Antibody Fv design against a Flavobacterium micrococcal nuclease

The target is a micrococcal nuclease from Flavobacterium, or possibly one domain of it. Its sequence: MKKNLLLLFLVFASVVSAQEATPTIENINSFEGKTITICEKVTGVHETKGENVILNFGKAYPNNAFSIIIFKRDREKFSYNPLEFLNEKTICITGTVIMYKGKPEIVIKYESEIVIK

The site centres on a partly helical stretch of charged and aromatic residues, joined by strand glutamates and the C-terminus. The binder is an antibody Fv, starting as: VH: DVQLQESGPSLVKPSQTLSLTCSVTGDTKNAIGWSWIRKFPGNRLEYMGYVLTNGDTDYNPSLKSRISITRDTSKNQYYLDLNSVTTEDTATYYCANWKGSYWGQGTLVTVSA VL: DIVLTQSPATLSVTPGNSVSLSCRASQSIRSYLHWYQQKSHESPRLLIKAASTRMSGIPSRFSGSGSGTDFTLSINSVETEDFGMYFCQQGYGRIPTFGGGTKLEIK

Folding the sequences together gives this model.
Amino acid sequence: MKKNLLLLFLVFASVVSAQEATPTIENINSFEGKTITICEKVTGVHETKGENVILNFGKAYPNNAFSIIIFKRDREKFSYNPLEFLNEKTICITGTVIMYKGKPEIVIKYESEIVIK
Amino acid sequence: DVQLQESGPSLVKPSQTLSLTCSVTGDTKNAIGWSWIRKFPGNRLEYMGYVLTNGDTDYNPSLKSRISITRDTSKNQYYLDLNSVTTEDTATYYCANWKGSYWGQGTLVTVSA
Amino acid sequence: DIVLTQSPATLSVTPGNSVSLSCRASQSIRSYLHWYQQKSHESPRLLIKAASTRMSGIPSRFSGSGSGTDFTLSINSVETEDFGMYFCQQGYGRIPTFGGGTKLEIK
């Protein structure tokens, strides 16, 4: 009886503990719905037909670990072209992790949400 | 706020290396990088290049063989070296933050025999 | 290289009148165009970023517009402190370039 209750508490504590880890390309899936800061190297860039900017991280597309998206209306307010400038840079991004087509994605609205490291 | 100041020689002989220092003070925690820009007689501006906070550099292709931008982050100082100068390099030299919202006062460098 | 062509080279105006300064890019630079003012014996001052975003502390009589290849800096009711050089700068490429400038002078 008591041992089974302790196992339930250990499983629950493990789930809570995983949410305290520093976000990385290896663990970002566990942060769905959370606002995080993640620092990783941009490994690819893409402009959609809608003129949105996508930055990919981890392996090359389509096997990338996550992406950020900057919608056209937001990228137009940047002081620099993120498609040109951010490729191959290591950047820290602050934003909320959502799932899009089975992959983590962060929507970026302001250039202040991106810091070059 | 950030303050920038250029320093270095005001007179350089042809074929020598022009070396300038940009000293940066104030709050730099959100800085992206630092740029060198020059203004020729006749009011033409030329963007020379930059160094980012991570040490990455990029240079104007017209200067690529002659320019080097380096840094000492412990002193918050950023350096311009321009090799093999000619009289055509006579200009006022500015340093600025990468976004261009803060500029030094500028330093006039004359290249003359 | 992305070439920026500013016109006119010199613009003479009586204080109180309004003016428009043109900057034309050799290729589309979307909205990545900045406007600087430089008065005599001063450093350049960033007025407008990203074609239309006025920097903090810049008077509301300054406004920017345009996208793609054609850009305009407008000054409504020019004041005597506005005379000087105006430069556009592109932030589209890895290395920015400047236009040749427009001198705003008293008529």
């Amino acid at each position: 009886m008591k041992k089974n209750l302790l196992l339930l508490f250990l499983v629950f504590a493990s789930v809570v503990s995983a949410q305290e880890a520093t976000p990385t390309i290896e663990n970002i899936n566990s942060f769905e719905g959370k606002t995080i800061t993640i620092c990783e190297k941009v490994t690819g860039v893409h402009e959609t037909k809608g003129e949105n900017v996508i930055l990919n991280f981890g392996k090359a597309y389509p096997n990338n670990a996550f992406s950020i998206i900057i919608f056209k209306r937001d990228r137009e307010k940047f002081s620099y072209n993120p498609l040109e400038f951010l490729n191959e840079k290591t950047i820290c991004i602050t934003g909320t992790v959502i799932m899009y087509k089975g992959k983590p994605e962060i929507v970026i609205k302001y250039e202040s949400e991106i810091v070059i490291k | 706020d950030v303050q920038l100041q250029e320093s270095g020689p005001s007179l350089v002989k042809p074929s020598q290396t022009l070396s300038l220092t940009c000293s940066v003070t104030g709050d730099t925690k959100n800085a992206i990088g630092w740029s060198w820009i020059r203004k020729f007689p006749g009011n033409r501006l030329e963007y020379m290049g930059y160094v980012l906070t991570n040490g990455d550099t990029d240079y104007n292709p017209s200067l690529k063989s002659r320019i080097s931008i380096t840094r000492d982050t412990s002193k918050n100082q950023y350096y311009l070296d321009l090799n093999s100068v000619t009289t055509e390099d006579t200009a006022t030299y500015y340093c600025a933050n990468w976004k261009g919202s803060y500029w030094g006062q500028g330093t006039l460098v004359t290249v003359s025999a | 290289d992305i070439v920026l062509t500013q016109s006119p080279a010199t613009l003479s105006v009586t204080p109180g009148n309004s003016v428009s300064l043109s900057c034309r890019a050799s290729q589309s630079i979307r909205s990545y165009l900045h406007w600087y003012q430089q008065k005599s014996h001063e450093s350049p001052r960033l007025l407008i970023k990203a074609a239309s975003t006025r920097m903090s502390g810049i008077p509301s009589r300054f406004s920017g517009s345009g996208s793609g290849t054609d850009f305009t800096l407008s000054i409504n009711s020019v004041e005597t402190e506005d005379f000087g050089m105006y430069f556009c700068q592109q932030g589209y490429g890895r290395i920015p370039t400047f236009g040749g400038g427009t001198k705003l002078e008293i008529k």

Numbering runs sequentially along each chain. Binder residues are marked heavy or light, and all others are the target's. At the outset, the light chain covers Arg75 to Pro82 and reaches Glu47 and Glu51, while the heavy chain gathers around Phe85 and extends to Lys89, Glu111 and Lys117. Every binding verdict comes from a computed assessment of a predicted structure, with nothing measured. Each variant is compared with the template, the best design so far.

The predicted binding call for heavy p.Thr53Ala/light p.Tyr32Gly is a large loss. Heavy Thr53 only grazes Ile116, but light Tyr32 hydrogen-bonds to Arg75, including its backbone, and lies against Phe78, Tyr80, Asn81 and Pro82. Removing that ring is the likelier cause, though the variant has no reliable pose to inspect.

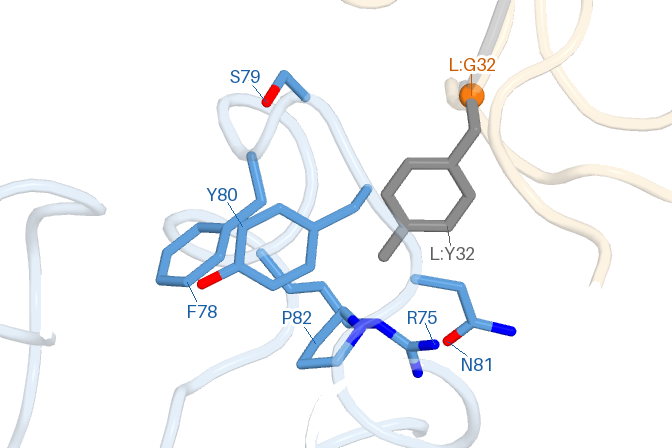
Light p.Tyr32Gly, old side chain gray and new orange, with target residues including Arg75, Phe78 and Tyr80 in blue. Here and below, any dashes link polar atoms that lie close in one sampled model; the text counts only contacts that most of the models share.

Within the binder, the heavy p.Asn54Trp/light p.Tyr32Glu change sharply decreases predicted affinity. The complex cannot be modelled with confidence. Glutamate is probably a poor substitute for a ring lying among aromatics and proline, and tryptophan may disrupt the hydrogen bond from heavy Asn54 to the Lys117 backbone.

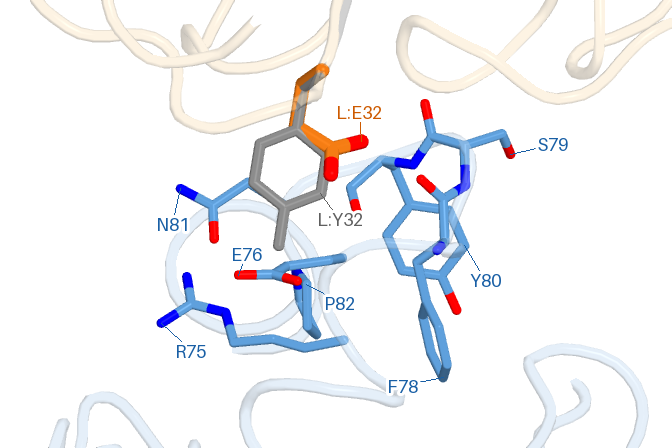
Light p.Tyr32Glu, laid onto the template's pose, near target Arg75, Phe78 and Tyr80.

The modelled interaction between the target and the heavy p.Asp56Leu/light p.Gly93Leu variant suffers. Heavy Asp56 only brushes Lys89, and light Gly93 has no consistent partner. Losing a negative charge near the lysine could matter, but with the variant's placement uncertain, these sparse contacts do not explain the result.

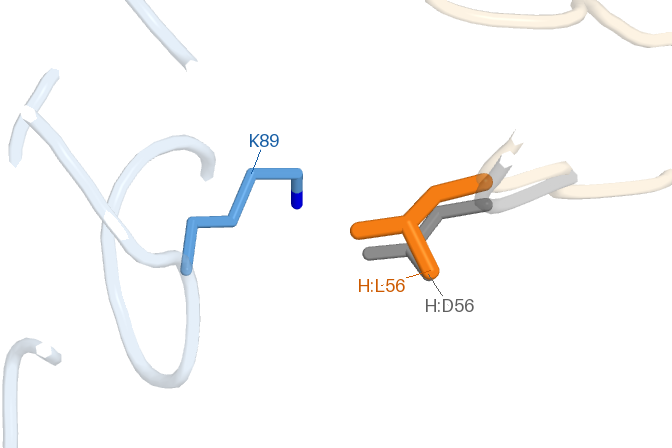
Heavy p.Asp56Leu beside target Lys89.

For light p.Tyr32Phe/light p.Arg94Asn, predicted binding is lower. Phenylalanine keeps the ring's packing but loses the hydrogen bonds to Arg75, while light position 94 trades a marginal contact with Glu84 for one with Phe85. This suggests that the tyrosine hydroxyl matters, although the two replacements are not separated.

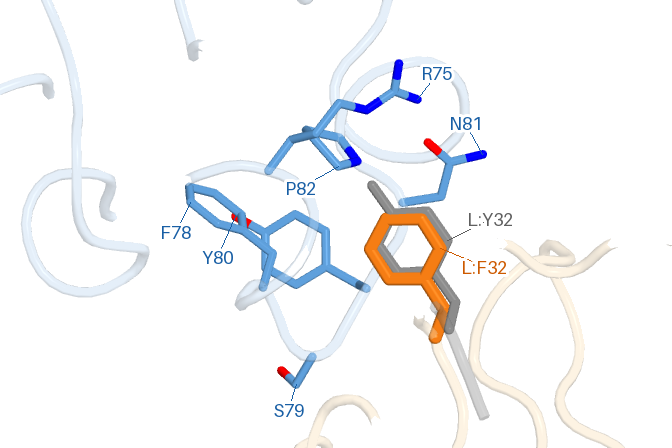
Light p.Tyr32Phe with target Arg75 and Phe78 through Pro82.

Variant heavy p.Lys99Arg/light p.Arg30Lys, assessed against the target, shows a large gain in predicted affinity. Heavy Arg99 keeps the salt bridge to Glu111. Light Lys30 keeps those to Glu47 and Glu51 and now rests against Arg75 instead of Glu51. Lysine may fit better beside that positive neighbour, but such similar contacts hardly account for the size of the gain. Both replacements enter the template.

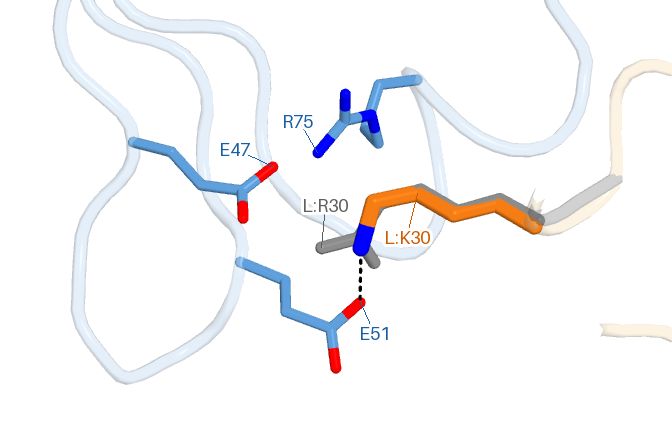
Light p.Arg30Lys among target Glu47, Glu51 and Arg75.

The computed binding call for heavy p.Thr53Asn/light p.Gly91Ala is a gain. Heavy Asn53 has no persistent contact here, and light Ala91 preserves the main-chain hydrogen bond with Asn81. Nearby, light Arg94 settles against Glu84. Alanine might steady the third light-chain loop, though the contacts leave the cause open. Both replacements are carried forward.

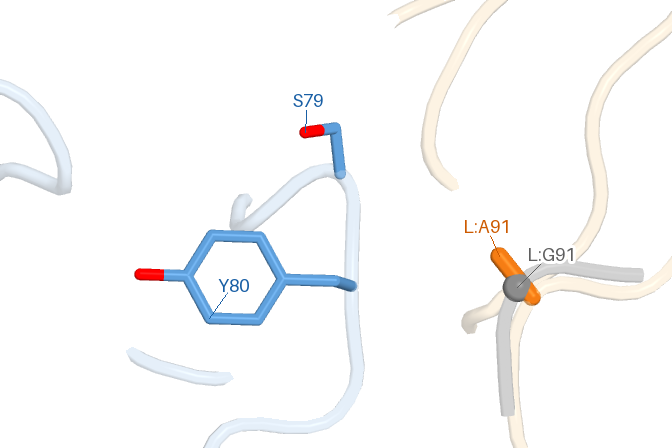
Light p.Gly91Ala near target Ser79 and Tyr80.

Within the binder, the heavy p.Ile32Val/light p.Tyr32Lys change greatly decreases expected affinity. No dependable pose emerges. Heavy Ile32 only skims Ile116 in this template, so suspicion falls on the lysine, which removes the ring's broad packing and would put a positive charge beside Arg75.

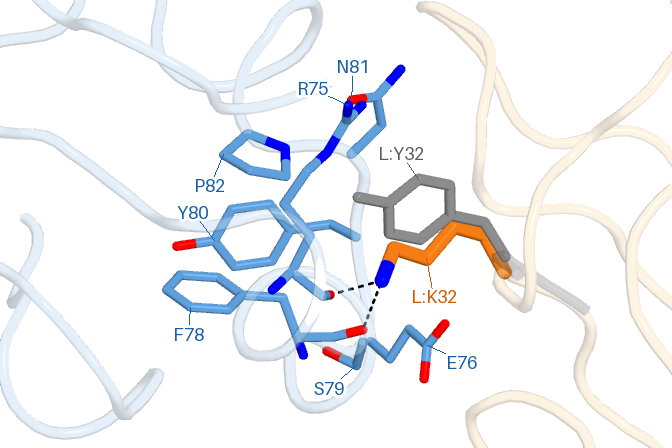
Light p.Tyr32Lys with target Arg75, Glu76 and Phe78 through Pro82.

The predicted interaction between the target and the heavy p.Asp56Glu/heavy p.Arg99Lys variant is essentially unaffected. The longer heavy Glu56 forms a salt bridge with Lys89, and heavy Lys99 still pairs with Glu111. Either base seems to serve there, hinting that light Lys30 drove the earlier large gain, unless the two present replacements offset each other. The template stays as it is.

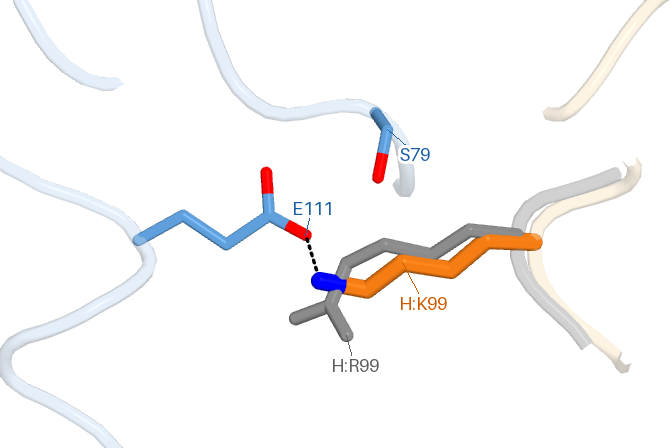
Heavy p.Arg99Lys beside target Ser79 and Glu111.

For light p.Ala50His/light p.Tyr92Asn, modelled binding is much lower. Light Ala50 sits against Lys77, whereas histidine lies against Glu76, and light Ser31 loses both its packing and its hydrogen bond there. Light Tyr32 also stops packing against Arg75. Light Asn92 hydrogen-bonds to Asn81 but lacks the tyrosine's packing. The histidine may crowd the neighbouring loop, though either replacement could contribute.

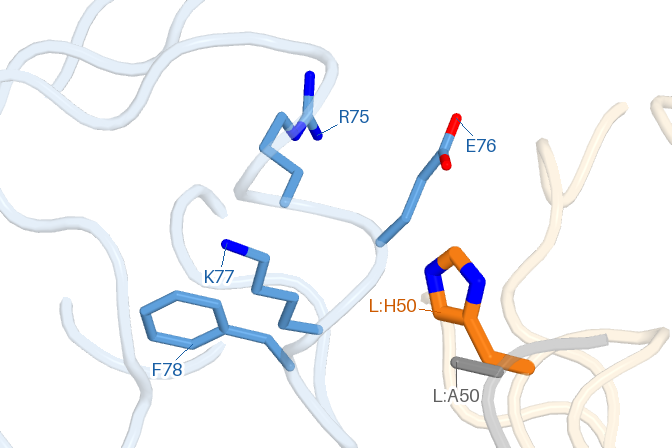
Light p.Ala50His along target Arg75 through Phe78.

Variant heavy p.Asn54Gly/light p.Gly93Ile shows about the same predicted affinity. Glycine gives up the hydrogen bond to the Lys117 backbone, and isoleucine only grazes Glu84 and Phe85. Heavy Tyr50 and heavy Leu52 leave Phe85, while new contacts with Lys89, Ile116 and the Glu84 backbone perhaps compensate. Neither replacement is kept.

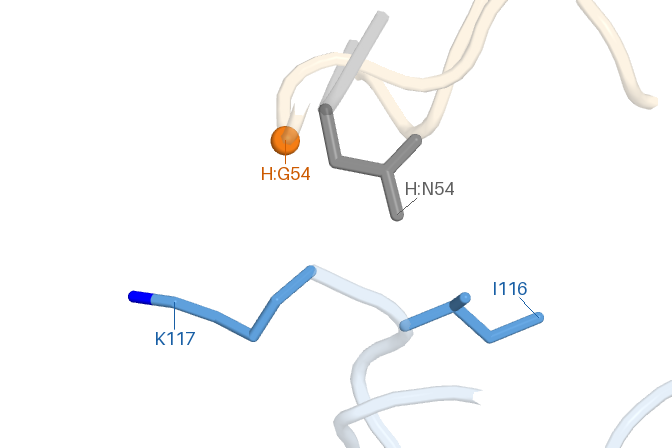
Heavy p.Asn54Gly next to target Ile116 and Lys117.

The predicted binding call for heavy p.Trp98Leu/light p.Gly93Leu is a gain. Heavy Leu98 lets go of Tyr80 but holds Phe85, and light Leu93, like the glycine, scarcely meets Glu84. Heavy Ile32 now reaches Phe85 and heavy Leu52 contacts Lys89 and Ile116, although heavy Asn54 releases Lys117 and light Arg94 loses its packing against Glu84. A smaller residue at heavy position 98 may let the heavy loops settle around the hydrophobic patch. Both replacements join the template.

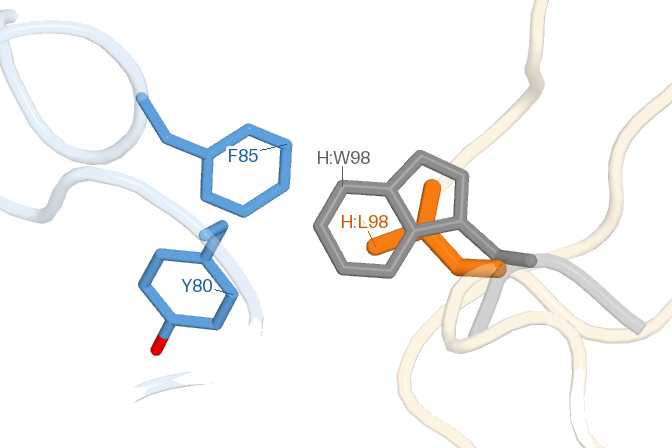
Heavy p.Trp98Leu with target Tyr80 and Phe85.

Within the binder, the heavy p.Asn53Ile/light p.Leu93Phe change decreases computed affinity. In the current template, heavy Asn53 hydrogen-bonds to the Ile116 backbone and lies against Ile116 and Lys117. An isoleucine side chain cannot make that bond, and heavy Ile32 also loses Phe85 and Ile116. Light Phe93 packing against Glu84 and heavy Asn54 regaining Lys117 apparently fail to make up the difference.

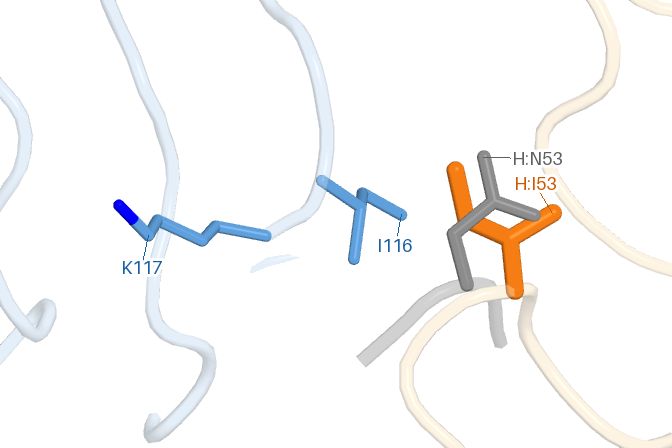
Heavy p.Asn53Ile beside target Ile116 and Lys117.

The modelled interaction between the target and the heavy p.Asn53Thr/light p.Lys30Gly variant suffers badly. Glycine forfeits the salt bridges to Glu47 and Glu51, and threonine loses the hydrogen bond to Ile116. Heavy Ile32 and heavy Leu52 also come away from Phe85, so both chains probably lose grip.

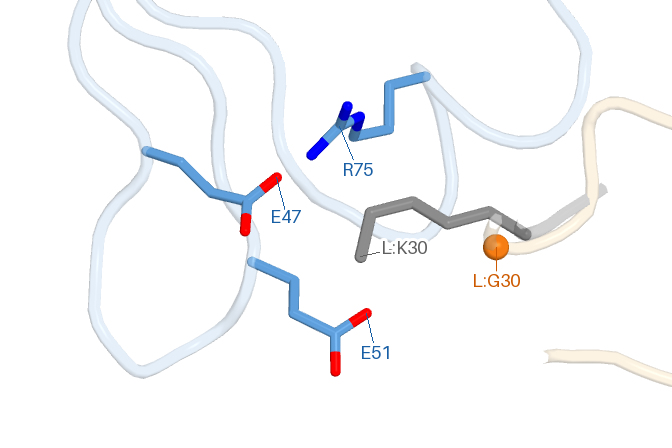
Light p.Lys30Gly with target Glu47, Glu51 and Arg75.

For light p.Lys30Tyr/light p.Tyr32Asp, predicted binding is far lower. The variant cannot be placed reliably. It presumably lacks two supports at once, the charge that pairs with Glu47 and Glu51 and the ring that covers the Phe78 to Pro82 stretch.

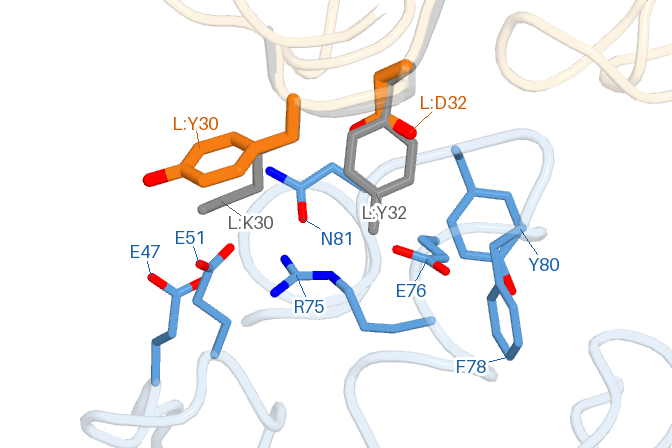
Light p.Lys30Tyr/light p.Tyr32Asp, laid onto the template's pose, near target Glu47, Glu51, Arg75 and Tyr80.

Variant light p.Lys30Met/light p.Ser31Met, set against the target, shows a large loss in predicted affinity. Light Met30 touches Glu51 and Arg75, and light Met31 touches Arg75 and Glu76, but the salt bridges and the hydrogen bond to the Glu76 backbone are gone. Heavy Ile32 and heavy Asn53 lose contacts too. Nonpolar packing seems unable to replace polar pairing on this charged surface.

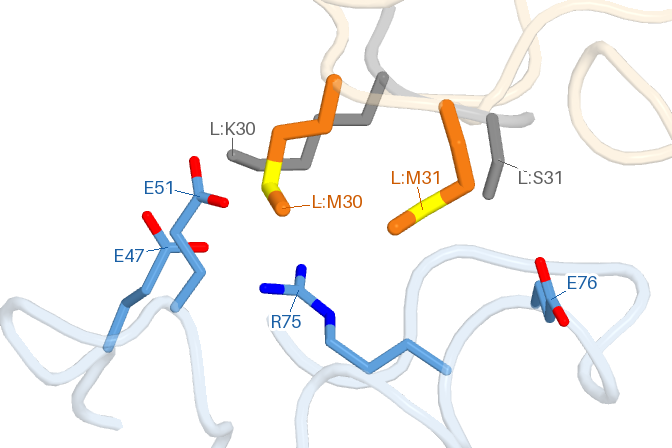
Light p.Lys30Met/light p.Ser31Met facing target Glu47, Glu51, Arg75 and Glu76.

The computed binding call for heavy p.Leu52Gln/heavy p.Asn54Leu is a loss. Glutamine hydrogen-bonds to Lys89, as heavy Tyr50 now does, but abandons the leucine's contacts with Phe85 and Ile116. Heavy position 54 shifts from Ile116 to Lys117, and heavy Asn53 also loses Ile116. The new polar bonds appear to be worth less than the hold on the hydrophobic patch.

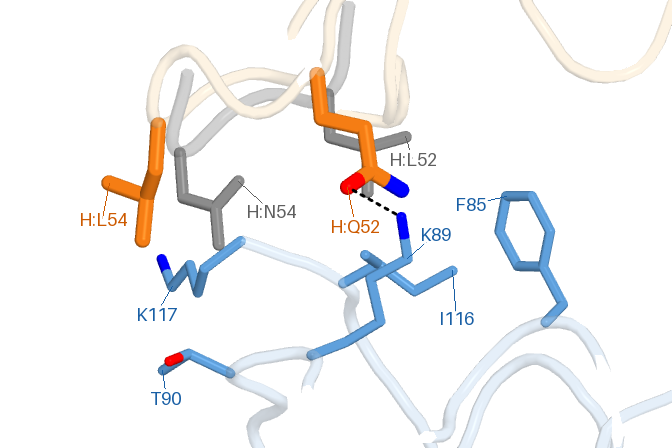
Heavy p.Leu52Gln/heavy p.Asn54Leu among target Phe85, Lys89, Ile116 and Lys117.

The best design overall carries heavy p.Thr53Asn/p.Trp98Leu/p.Lys99Arg and light p.Arg30Lys/p.Gly91Ala/p.Gly93Leu. It is predicted to bind far better than the starting Fv, with a confidently modelled interface. Its sequence: VH: DVQLQESGPSLVKPSQTLSLTCSVTGDTKNAIGWSWIRKFPGNRLEYMGYVLNNGDTDYNPSLKSRISITRDTSKNQYYLDLNSVTTEDTATYYCANLRGSYWGQGTLVTVSA VL: DIVLTQSPATLSVTPGNSVSLSCRASQSIKSYLHWYQQKSHESPRLLIKAASTRMSGIPSRFSGSGSGTDFTLSINSVETEDFGMYFCQQAYLRIPTFGGGTKLEIK

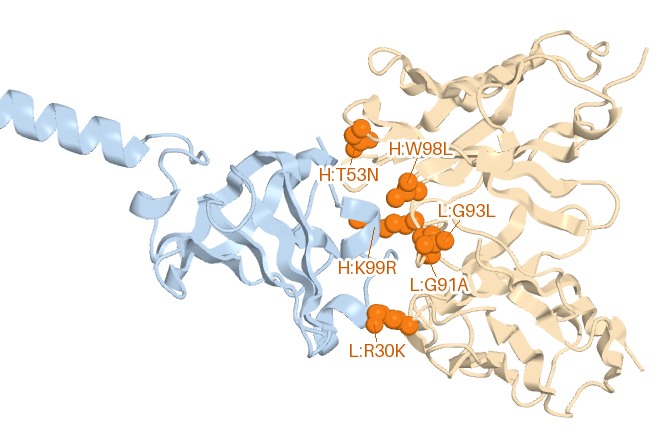
The whole final complex, target pale blue and binder pale orange, with side chains that differ from the start as orange spheres.

On the light chain, the predictions favor tyrosine at position 32, offering a ring to Phe78, Tyr80, Asn81 and Pro82 and hydrogen bonds to Arg75. They favor light Lys30 for Glu47 and Glu51, and a small polar light Ser31 for the Glu76 backbone. A compact light Ala50 against Lys77, with light Ala91 and light Tyr92 at Asn81, completes that side.

On the heavy chain, they favor aliphatic residues at positions 32, 52 and 98 around the Phe85 and Ile116 patch, asparagine at 53 for the Ile116 backbone, and a positive charge at 99 for Glu111. Heavy positions 54 and 56 and light position 93 look more tolerant. Since replacements come in pairs, these individual preferences remain inferences. The predictions argue against replacing light Tyr32, removing the charge at light 30, adding bulk at light 50, or trading hydrophobic contact at heavy 52 for a hydrogen bond.